Nanobody design against a Microscilla SCP-2 sterol transfer family protein

The surface this nanobody covers is mostly helical, a patch of methionines, leucines and other nonpolar side chains edged by polar and charged ones. The target belongs to the SCP-2 sterol transfer family, comes from Microscilla, and may be one domain of a larger protein. Every structure and binding outcome here is computed, not measured.

Target sequence: MEEKDVTPTQIFDTLAIRFREAKALEHKIDSNLHFTLTDQTKGNYLYTVKVQNGKLEVKTGHHNKPTCTVRTKAQTYVDVNLGKTKPQMAIMLGKIKVSNLPEMFLFAQLFEKFTLDYVK

Starting nanobody: QVQLQESGGGLVQAGGSLRLSCAASGHKKFDDVEGWFRQAPGKEREFVGAIDQDGEFTSYADSVKDRFTISRDNAKNTVYLEMNNLKPEDTAVYYCAALGFDQGLDEGGDLYFYWGQGTQVTVSS

A model of the two together, with the target as the first chain:
Amino acid sequence: MEEKDVTPTQIFDTLAIRFREAKALEHKIDSNLHFTLTDQTKGNYLYTVKVQNGKLEVKTGHHNKPTCTVRTKAQTYVDVNLGKTKPQMAIMLGKIKVSNLPEMFLFAQLFEKFTLDYVK
Amino acid sequence: QVQLQESGGGLVQAGGSLRLSCAASGHKKFDDVEGWFRQAPGKEREFVGAIDQDGEFTSYADSVKDRFTISRDNAKNTVYLEMNNLKPEDTAVYYCAALGFDQGLDEGGDLYFYWGQGTQVTVSS
Repeated sequence: MEEKDVTPTQIFDTLAIRFREAKALEHKIDSNLHFTLTDQTKGNYLYTVKVQNGKLEVKTGHHNKPTCTVRTKAQTYVDVNLGKTKPQMAIMLGKIKVSNLPEMFLFAQLFEKFTLDYVK
Repeated sequence: QVQLQESGGGLVQAGGSLRLSCAASGHKKFDDVEGWFRQAPGKEREFVGAIDQDGEFTSYADSVKDRFTISRDNAKNTVYLEMNNLKPEDTAVYYCAALGFDQGLDEGGDLYFYWGQGTQVTVSS
């Protein structure tokens, strides 16, 4: 898998194998994140990622009431996950809109870093 | 407790130059992302430029690209904005901002997002 071919779908598909259940339980995480990743060609990628009682649920579309919303371009989301830019920089630039910054960053800690090794 | 303090603002003629400085008071070190924003009267605050910890990544708003340069001096814990070829439309209050984590994200550090008090830049025709 080359970096240029990574899609948001592939990144979301790896969340289960990157999930840190022990950390989610330790911090008593109860989160329901809505992602909107825009793409001029393919349309928007919509995801709901829920973590509750140490269990992860990932679905396409927006489901239930969100505790945090994340909106950005699909390519920006991919670039952050590939380590091409820091999420702090993307937020400073206004490229990522987040309704709850502390929650989003804590949520990100619940997963091992994405690498190309996760997608084959 | 933590304050970001801008300095170097003032009145300048169109075509002129200014250098703004931003320093953190207290125990805060600039160690992640710092940026500059500006707000003209009656307008929303807008992004001007940002720089990461090492200075390796910089970004600028299109309206100031090639005229403004952001830099940092980590030894002095200071971030700068060099503004050249100033235009009347650059008139605004300029704000410094800092975003990052106190002890790094992986070590459970706390998120911070600080703003300065602002410094006035006025460009006369």

Numbering is sequential along each chain, not by an antibody scheme, and all swaps are in the binder. At the start, binder Val33, Phe37, Phe47, Ala50, Phe57, Ser59 and Ala97 together cover target Met89, Met92 and Leu93. Binder Asp32 pairs with target Lys86, and CDR3 reaches target Ile91, Leu101 and Phe105.

The first round puts tyrosine in place of Leu99, valine in place of Phe101 and phenylalanine in place of Leu105, all in CDR3. The variant is predicted to bind much more weakly. Leu99 had rested on target Gln88 and Ile91, and Phe101 on target Phe105. No reliable pose emerges to show which swap does the harm, and the starting nanobody remains the working design.

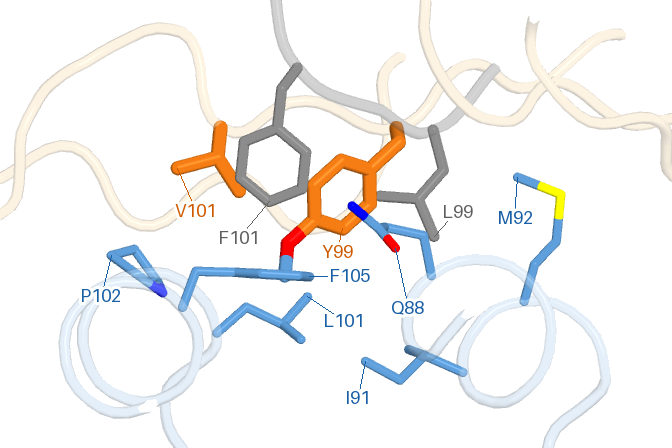
Tyrosine for Leu99 and valine for Phe101 near target Gln88, Ile91 and Phe105, with old side chains gray, new ones orange and target residues blue. The close-ups each come from a single predicted structure, whose polar contacts are dashed; some don't hold up in repeat predictions, and the text doesn't count them.

Next come lysine in place of Gly100, tryptophan in place of Gly108 and tyrosine in place of Phe113. This design is also predicted to bind far more weakly and is dropped. Neither glycine had a steady contact, while Phe113 lay against target Met92. The variant cannot be placed with confidence, so the cause stays open.

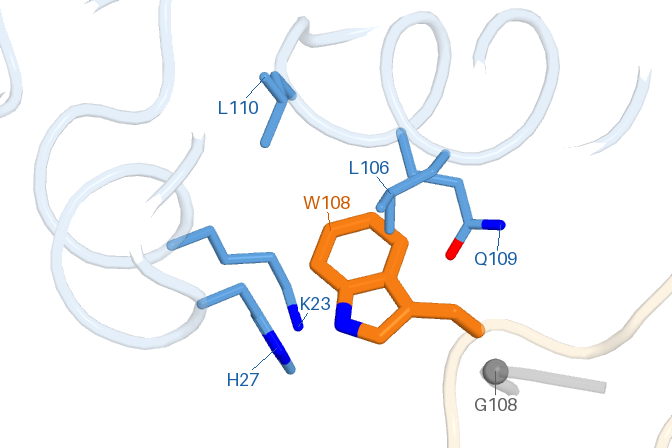
Tryptophan for Gly108 near target His27, Leu106 and Gln109.

With aspartate in place of Glu107 and leucine in place of Gly108, the nanobody is predicted to bind more tightly and becomes the working design. Neither CDR3 position had held the target before. Asp107 now forms a salt bridge with target Lys23 and a hydrogen bond with His27, though it sits near the like-charged Glu26. Leu108 settles against target His27, Leu106 and Gln109. The loop appears to gain a second foothold.

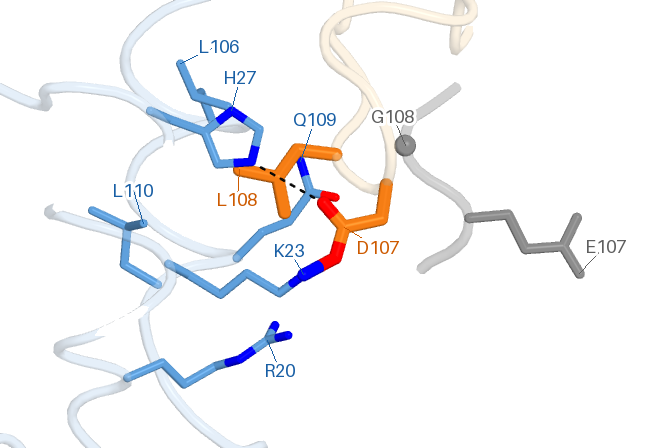
Aspartate for Glu107 and leucine for Gly108 by target Lys23, His27, Leu106 and Gln109.

Serine in place of Phe57 (CDR2) and alanine in place of Leu111 (CDR3) are predicted to tighten binding, and both are kept. Ser57 only grazes target Met89, and Ala111 gives up target Gln88 while keeping Leu101 and Phe105. Binder Phe101 regains its contact with target Phe105, lost in the previous round, so less bulk may let the loop seat better.

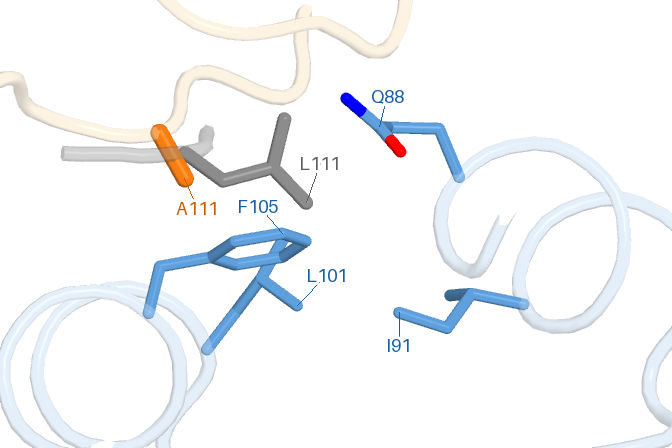
Alanine for Leu111 beside target Gln88, Leu101 and Phe105.

The following round tries phenylalanine in place of Asp52 and lysine in place of Phe113. Predicted binding is much weaker, and both are discarded. Asp52 in CDR2 had skimmed target Lys86 and Met89, and Phe113 had leaned on target Leu101. A charge beside that leucine could be costly, but there is no dependable pose to check.

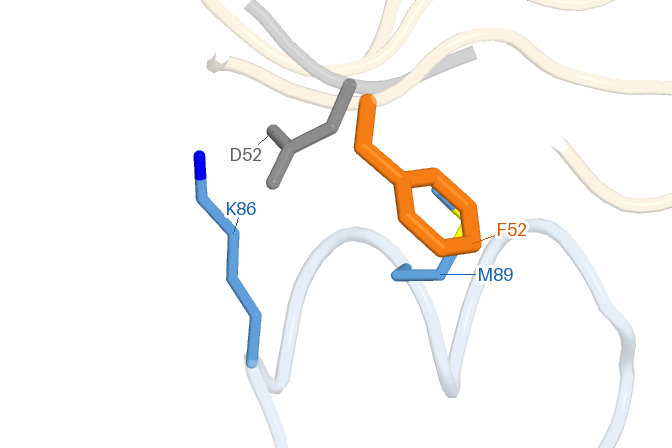
Phenylalanine for Asp52, laid onto the earlier design's pose, near target Lys86 and Met89.

A variant with tryptophan in place of Gln53, histidine in place of Phe101 and tyrosine in place of Ala111 is predicted to bind more weakly and is set aside. Trp53 remains marginal. Tyr111 gains a hydrogen bond to target Gln88, but His101 loses the phenylalanine's hold on target Phe105 and Gln109, and binder Asp32 leaves target Lys86 and Gln88. The losses seem to outweigh the gain.

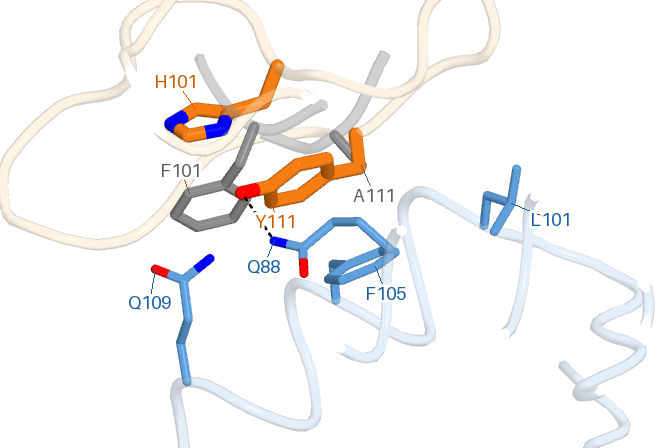
Tyrosine for Ala111 and histidine for Phe101 near target Gln88, Leu101 and Phe105.

Phenylalanine in place of Leu99, valine in place of Gly100 and tyrosine in place of Phe113 weaken predicted binding, so the working design stands. Phe99 reaches target Leu101 and Phe105 but leaves Met92, Tyr113 shifts from target Leu101 to Met92, and Val100 holds nothing. The larger side chains may rearrange the packing without improving it.

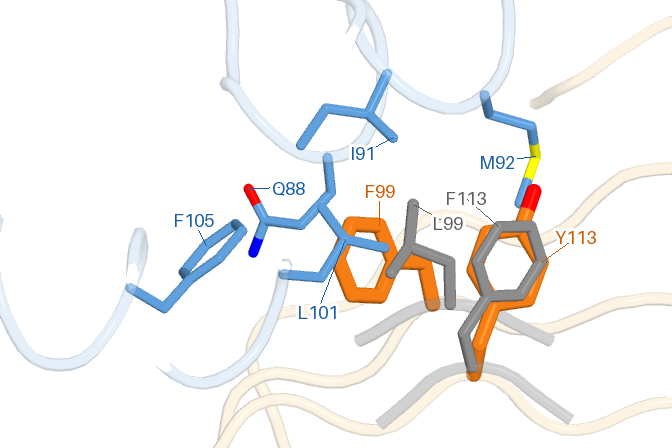
Phenylalanine for Leu99 and tyrosine for Phe113 among target Ile91, Met92, Leu101 and Phe105.

With tyrosine in place of Ser57, isoleucine in place of Ala97 and methionine in place of Phe113, the design is predicted to bind far more weakly and is dropped. Each position keeps its target neighbor, and binder Asp31 takes over from Asp32 at target Lys86. These contacts do not explain so large a loss.

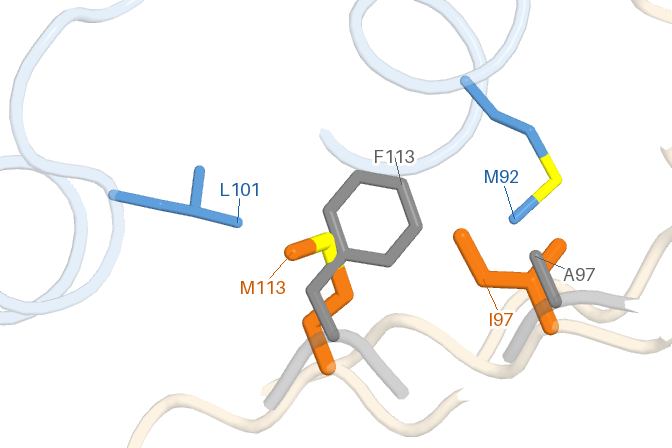
Isoleucine for Ala97 and methionine for Phe113 by target Met92 and Leu101.

The next round brings isoleucine in place of Leu99, leucine in place of Gly109 and isoleucine in place of Asp110. It is predicted to bind more tightly and becomes the working design. Ile99 keeps target Gln88, Ile91 and Met92, Leu109 keeps a backbone hydrogen bond to target Gln109, and binder Leu108 adds target Lys23. Ile110 makes only glancing contact, but removing a charge near target Pro102 and Leu106 may help.

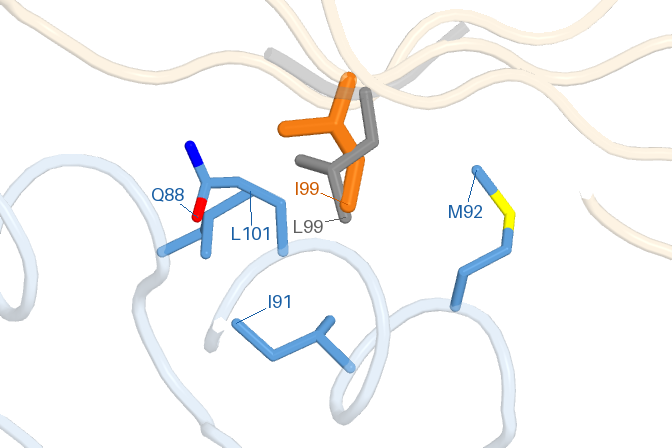
Isoleucine for Leu99 against target Gln88, Ile91 and Met92.

Glutamate in place of Asp32, glutamine in place of Ser59 and serine in place of Tyr112 leave predicted binding about the same and are not kept. Position 32 now has no steady contact with either side chain. Gln59 adds target Met89 to Leu93, while Ser112 gives up target Pro102, and the two effects may cancel.

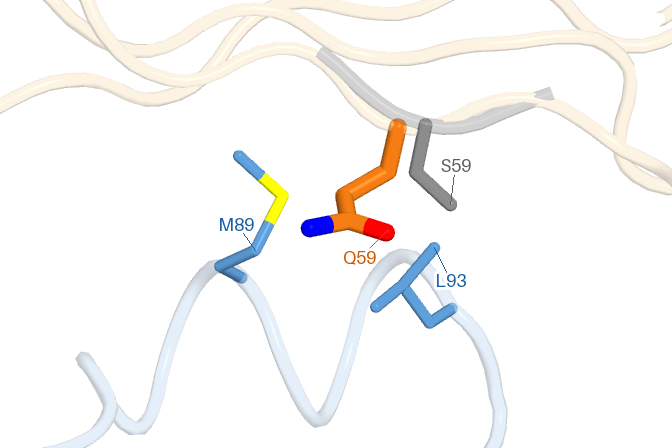
Glutamine for Ser59 beside target Met89 and Leu93.

Isoleucine in place of Leu105 and methionine in place of Leu108 make little predicted difference, and the working design stays. Ile105 still lies on target His27, adding a backbone hydrogen bond, and Met108 covers the same target residues as leucine, as suits a conservative swap.

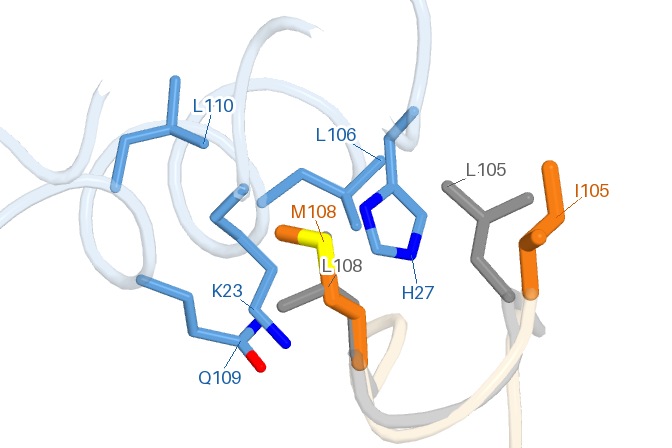
Isoleucine for Leu105 and methionine for Leu108 near target Lys23, His27, Leu106 and Gln109.

A design with tyrosine in place of Val33, aspartate in place of Leu105 and lysine in place of Tyr112 is predicted to bind much more weakly and is discarded. Asp105 hydrogen-bonds to target His27, and Lys112 loses target Pro102. Tyr33 in CDR1 trades target Met92 for Lys86, and binder Ala97 also leaves Met92, suggesting that the ring disturbs the fit around this methionine.

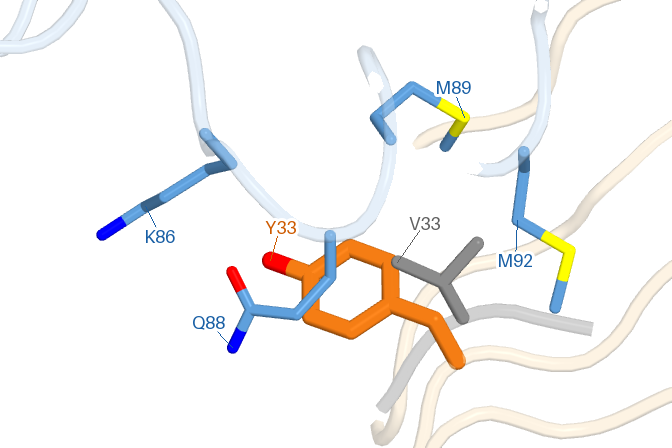
Tyrosine for Val33 near target Lys86, Gln88, Met89 and Met92.

With asparagine in place of Asp32, isoleucine in place of Leu105 and valine in place of Leu108, predicted binding is essentially unchanged, and nothing is carried forward. Asn32 stays unengaged and Ile105 keeps target His27. The shorter Val108 retains target Lys23 and His27 but misses Leu106 and Gln109, so those two contacts may be dispensable.

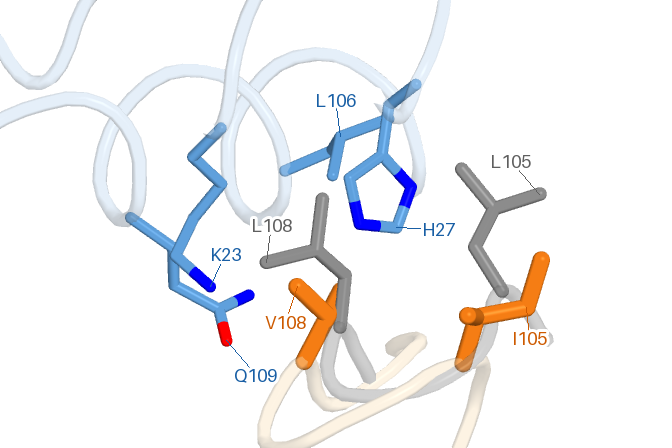
Valine for Leu108 and isoleucine for Leu105 near target Lys23 and His27.

Isoleucine in place of Phe30, glycine in place of Leu105 and histidine in place of Tyr112 are predicted to tighten binding, giving a new working design. Position 30 makes no steady contact, Gly105 gives up target His27, and His112 leaves target Pro102. However, the backbones of binder Asp106 and Asp107 gain hydrogen bonds to target His27 and Lys23, respectively. Glycine's flexibility may permit this.

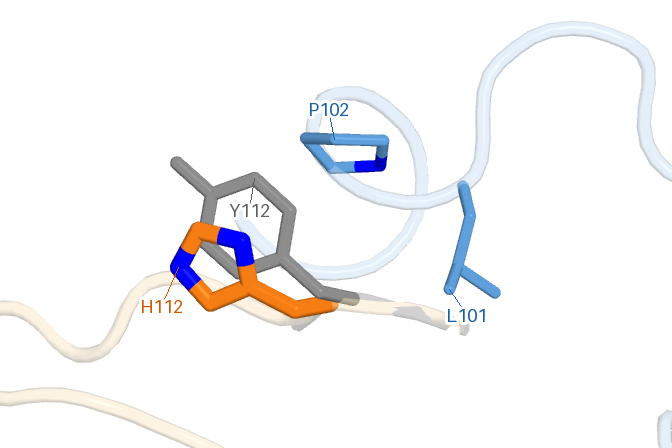
Histidine for Tyr112 near target Leu101 and Pro102.

Then come valine in place of Ser57, isoleucine in place of Ala97 and tyrosine in place of Asp107. The result is predicted to bind far more weakly and is dropped. Contacts at 57 and 97 hold, but Tyr107 loses the aspartate's bonds to target Lys23 and His27, and binder Asp106 lets go of His27. Losing this polar anchor is a plausible cause, though Ile97 may contribute.

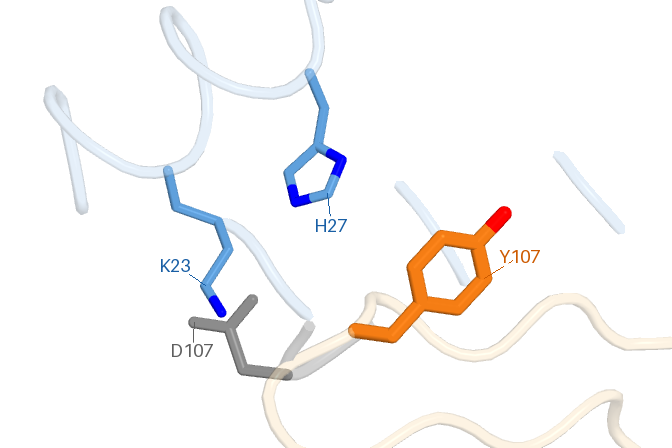
Tyrosine for Asp107 near target Lys23 and His27.

With leucine in place of Gly100, glutamine in place of Asp102 and tyrosine in place of Gly104, the nanobody is predicted to bind more tightly and becomes the working design. Of the three, only Tyr104 gains a steady contact, with target Leu106. Binder Ile99 adds target Leu101, and Leu108 regains target Lys23 and Gln109. This packing apparently outweighs losing the backbone hydrogen bonds from binder Asp106 and Asp107.

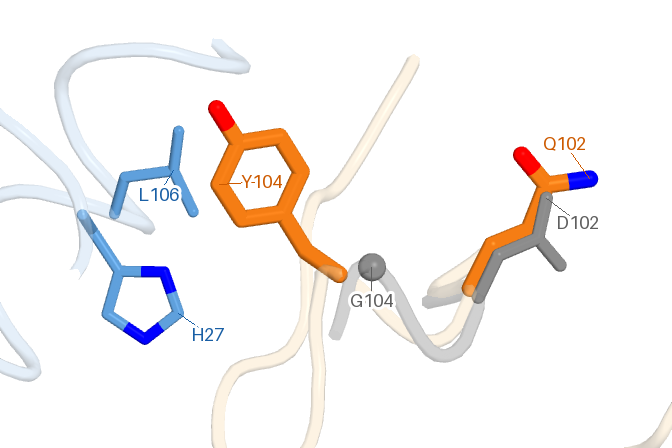
Tyrosine for Gly104 and glutamine for Asp102 near target His27 and Leu106.

Glutamate in place of Asp31, proline in place of Ile99 and isoleucine in place of Leu108 sharply weaken predicted binding and are not kept. Glu31 loses target Lys86 and Gln88, though binder Asp32 steps in, and Ile108 loses target Gln109. Pro99 abandons target Ile91, Met92 and Leu101, which looks like the costliest change.

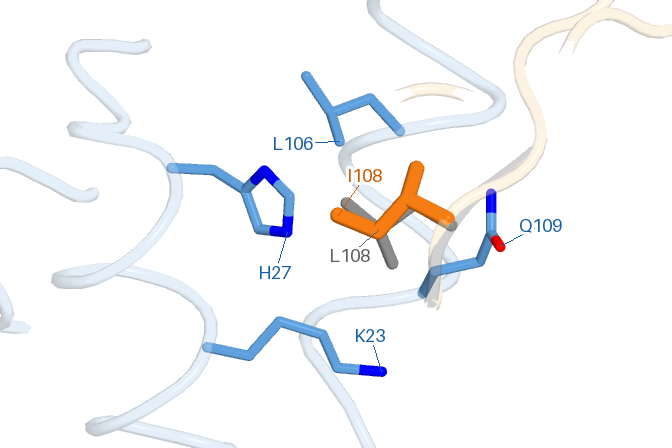
Isoleucine for Leu108 beside target Lys23, His27, Leu106 and Gln109.

A variant with threonine in place of Gly35, valine in place of Ile99 and histidine in place of Asp107 is predicted to bind much more weakly and is set aside. His107 hydrogen-bonds to target Glu26 but loses Lys23 and His27, and Val99 falls short of target Ile91. Thr35 in CDR1 presses on target Met92 while binder Phe37 and Ala97 leave it, which suggests crowding.

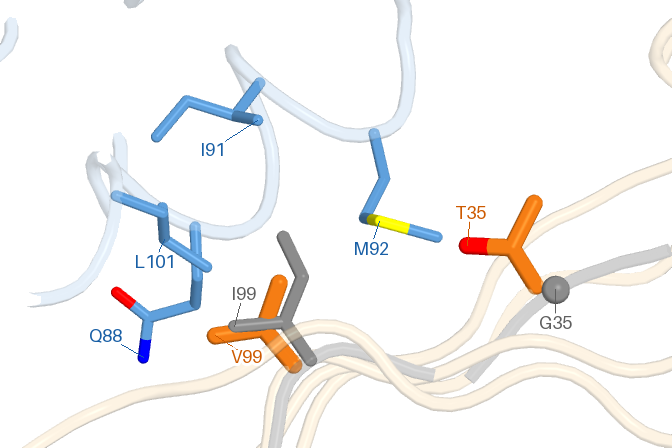
Valine for Ile99 and threonine for Gly35 near target Ile91, Met92 and Leu101.

The best design overall is the one that added Leu100, Gln102 and Tyr104. It is predicted to bind far more tightly than the start, with a confidently modelled interface.

Final nanobody: QVQLQESGGGLVQAGGSLRLSCAASGHKKIDDVEGWFRQAPGKEREFVGAIDQDGESTSYADSVKDRFTISRDNAKNTVYLEMNNLKPEDTAVYYCAAILFQQYGDDLLIAHFYWGQGTQVTVSS

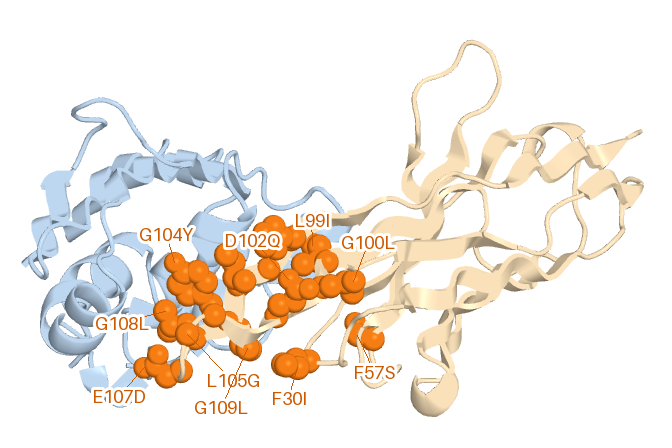
The final complex, with the target pale blue, the binder pale orange and side chains that differ from the start as orange spheres.

Since swaps came in groups, preferences at single positions are inferences. The predictions favor close nonpolar packing over the target stretch from Met89 to Phe105, with binder Val33, Phe37, Phe47, Ala97 and Phe113, isoleucine or leucine at 99, phenylalanine at 101 and a small residue at 111. At the edges they favor binder Asp31 and Asp52 against target Lys86, and Asp107 against target Lys23 and His27. A medium-sized nonpolar residue suits binder position 108, and Tyr104 and Ile110 cover target Leu106. The swaps to avoid, each seen only in designs predicted to bind more weakly, are added bulk at binder 33, 35 or 97 around target Met92, a ring or shorter side chain at 99, and any replacement of Phe101, Asp107 or Phe113.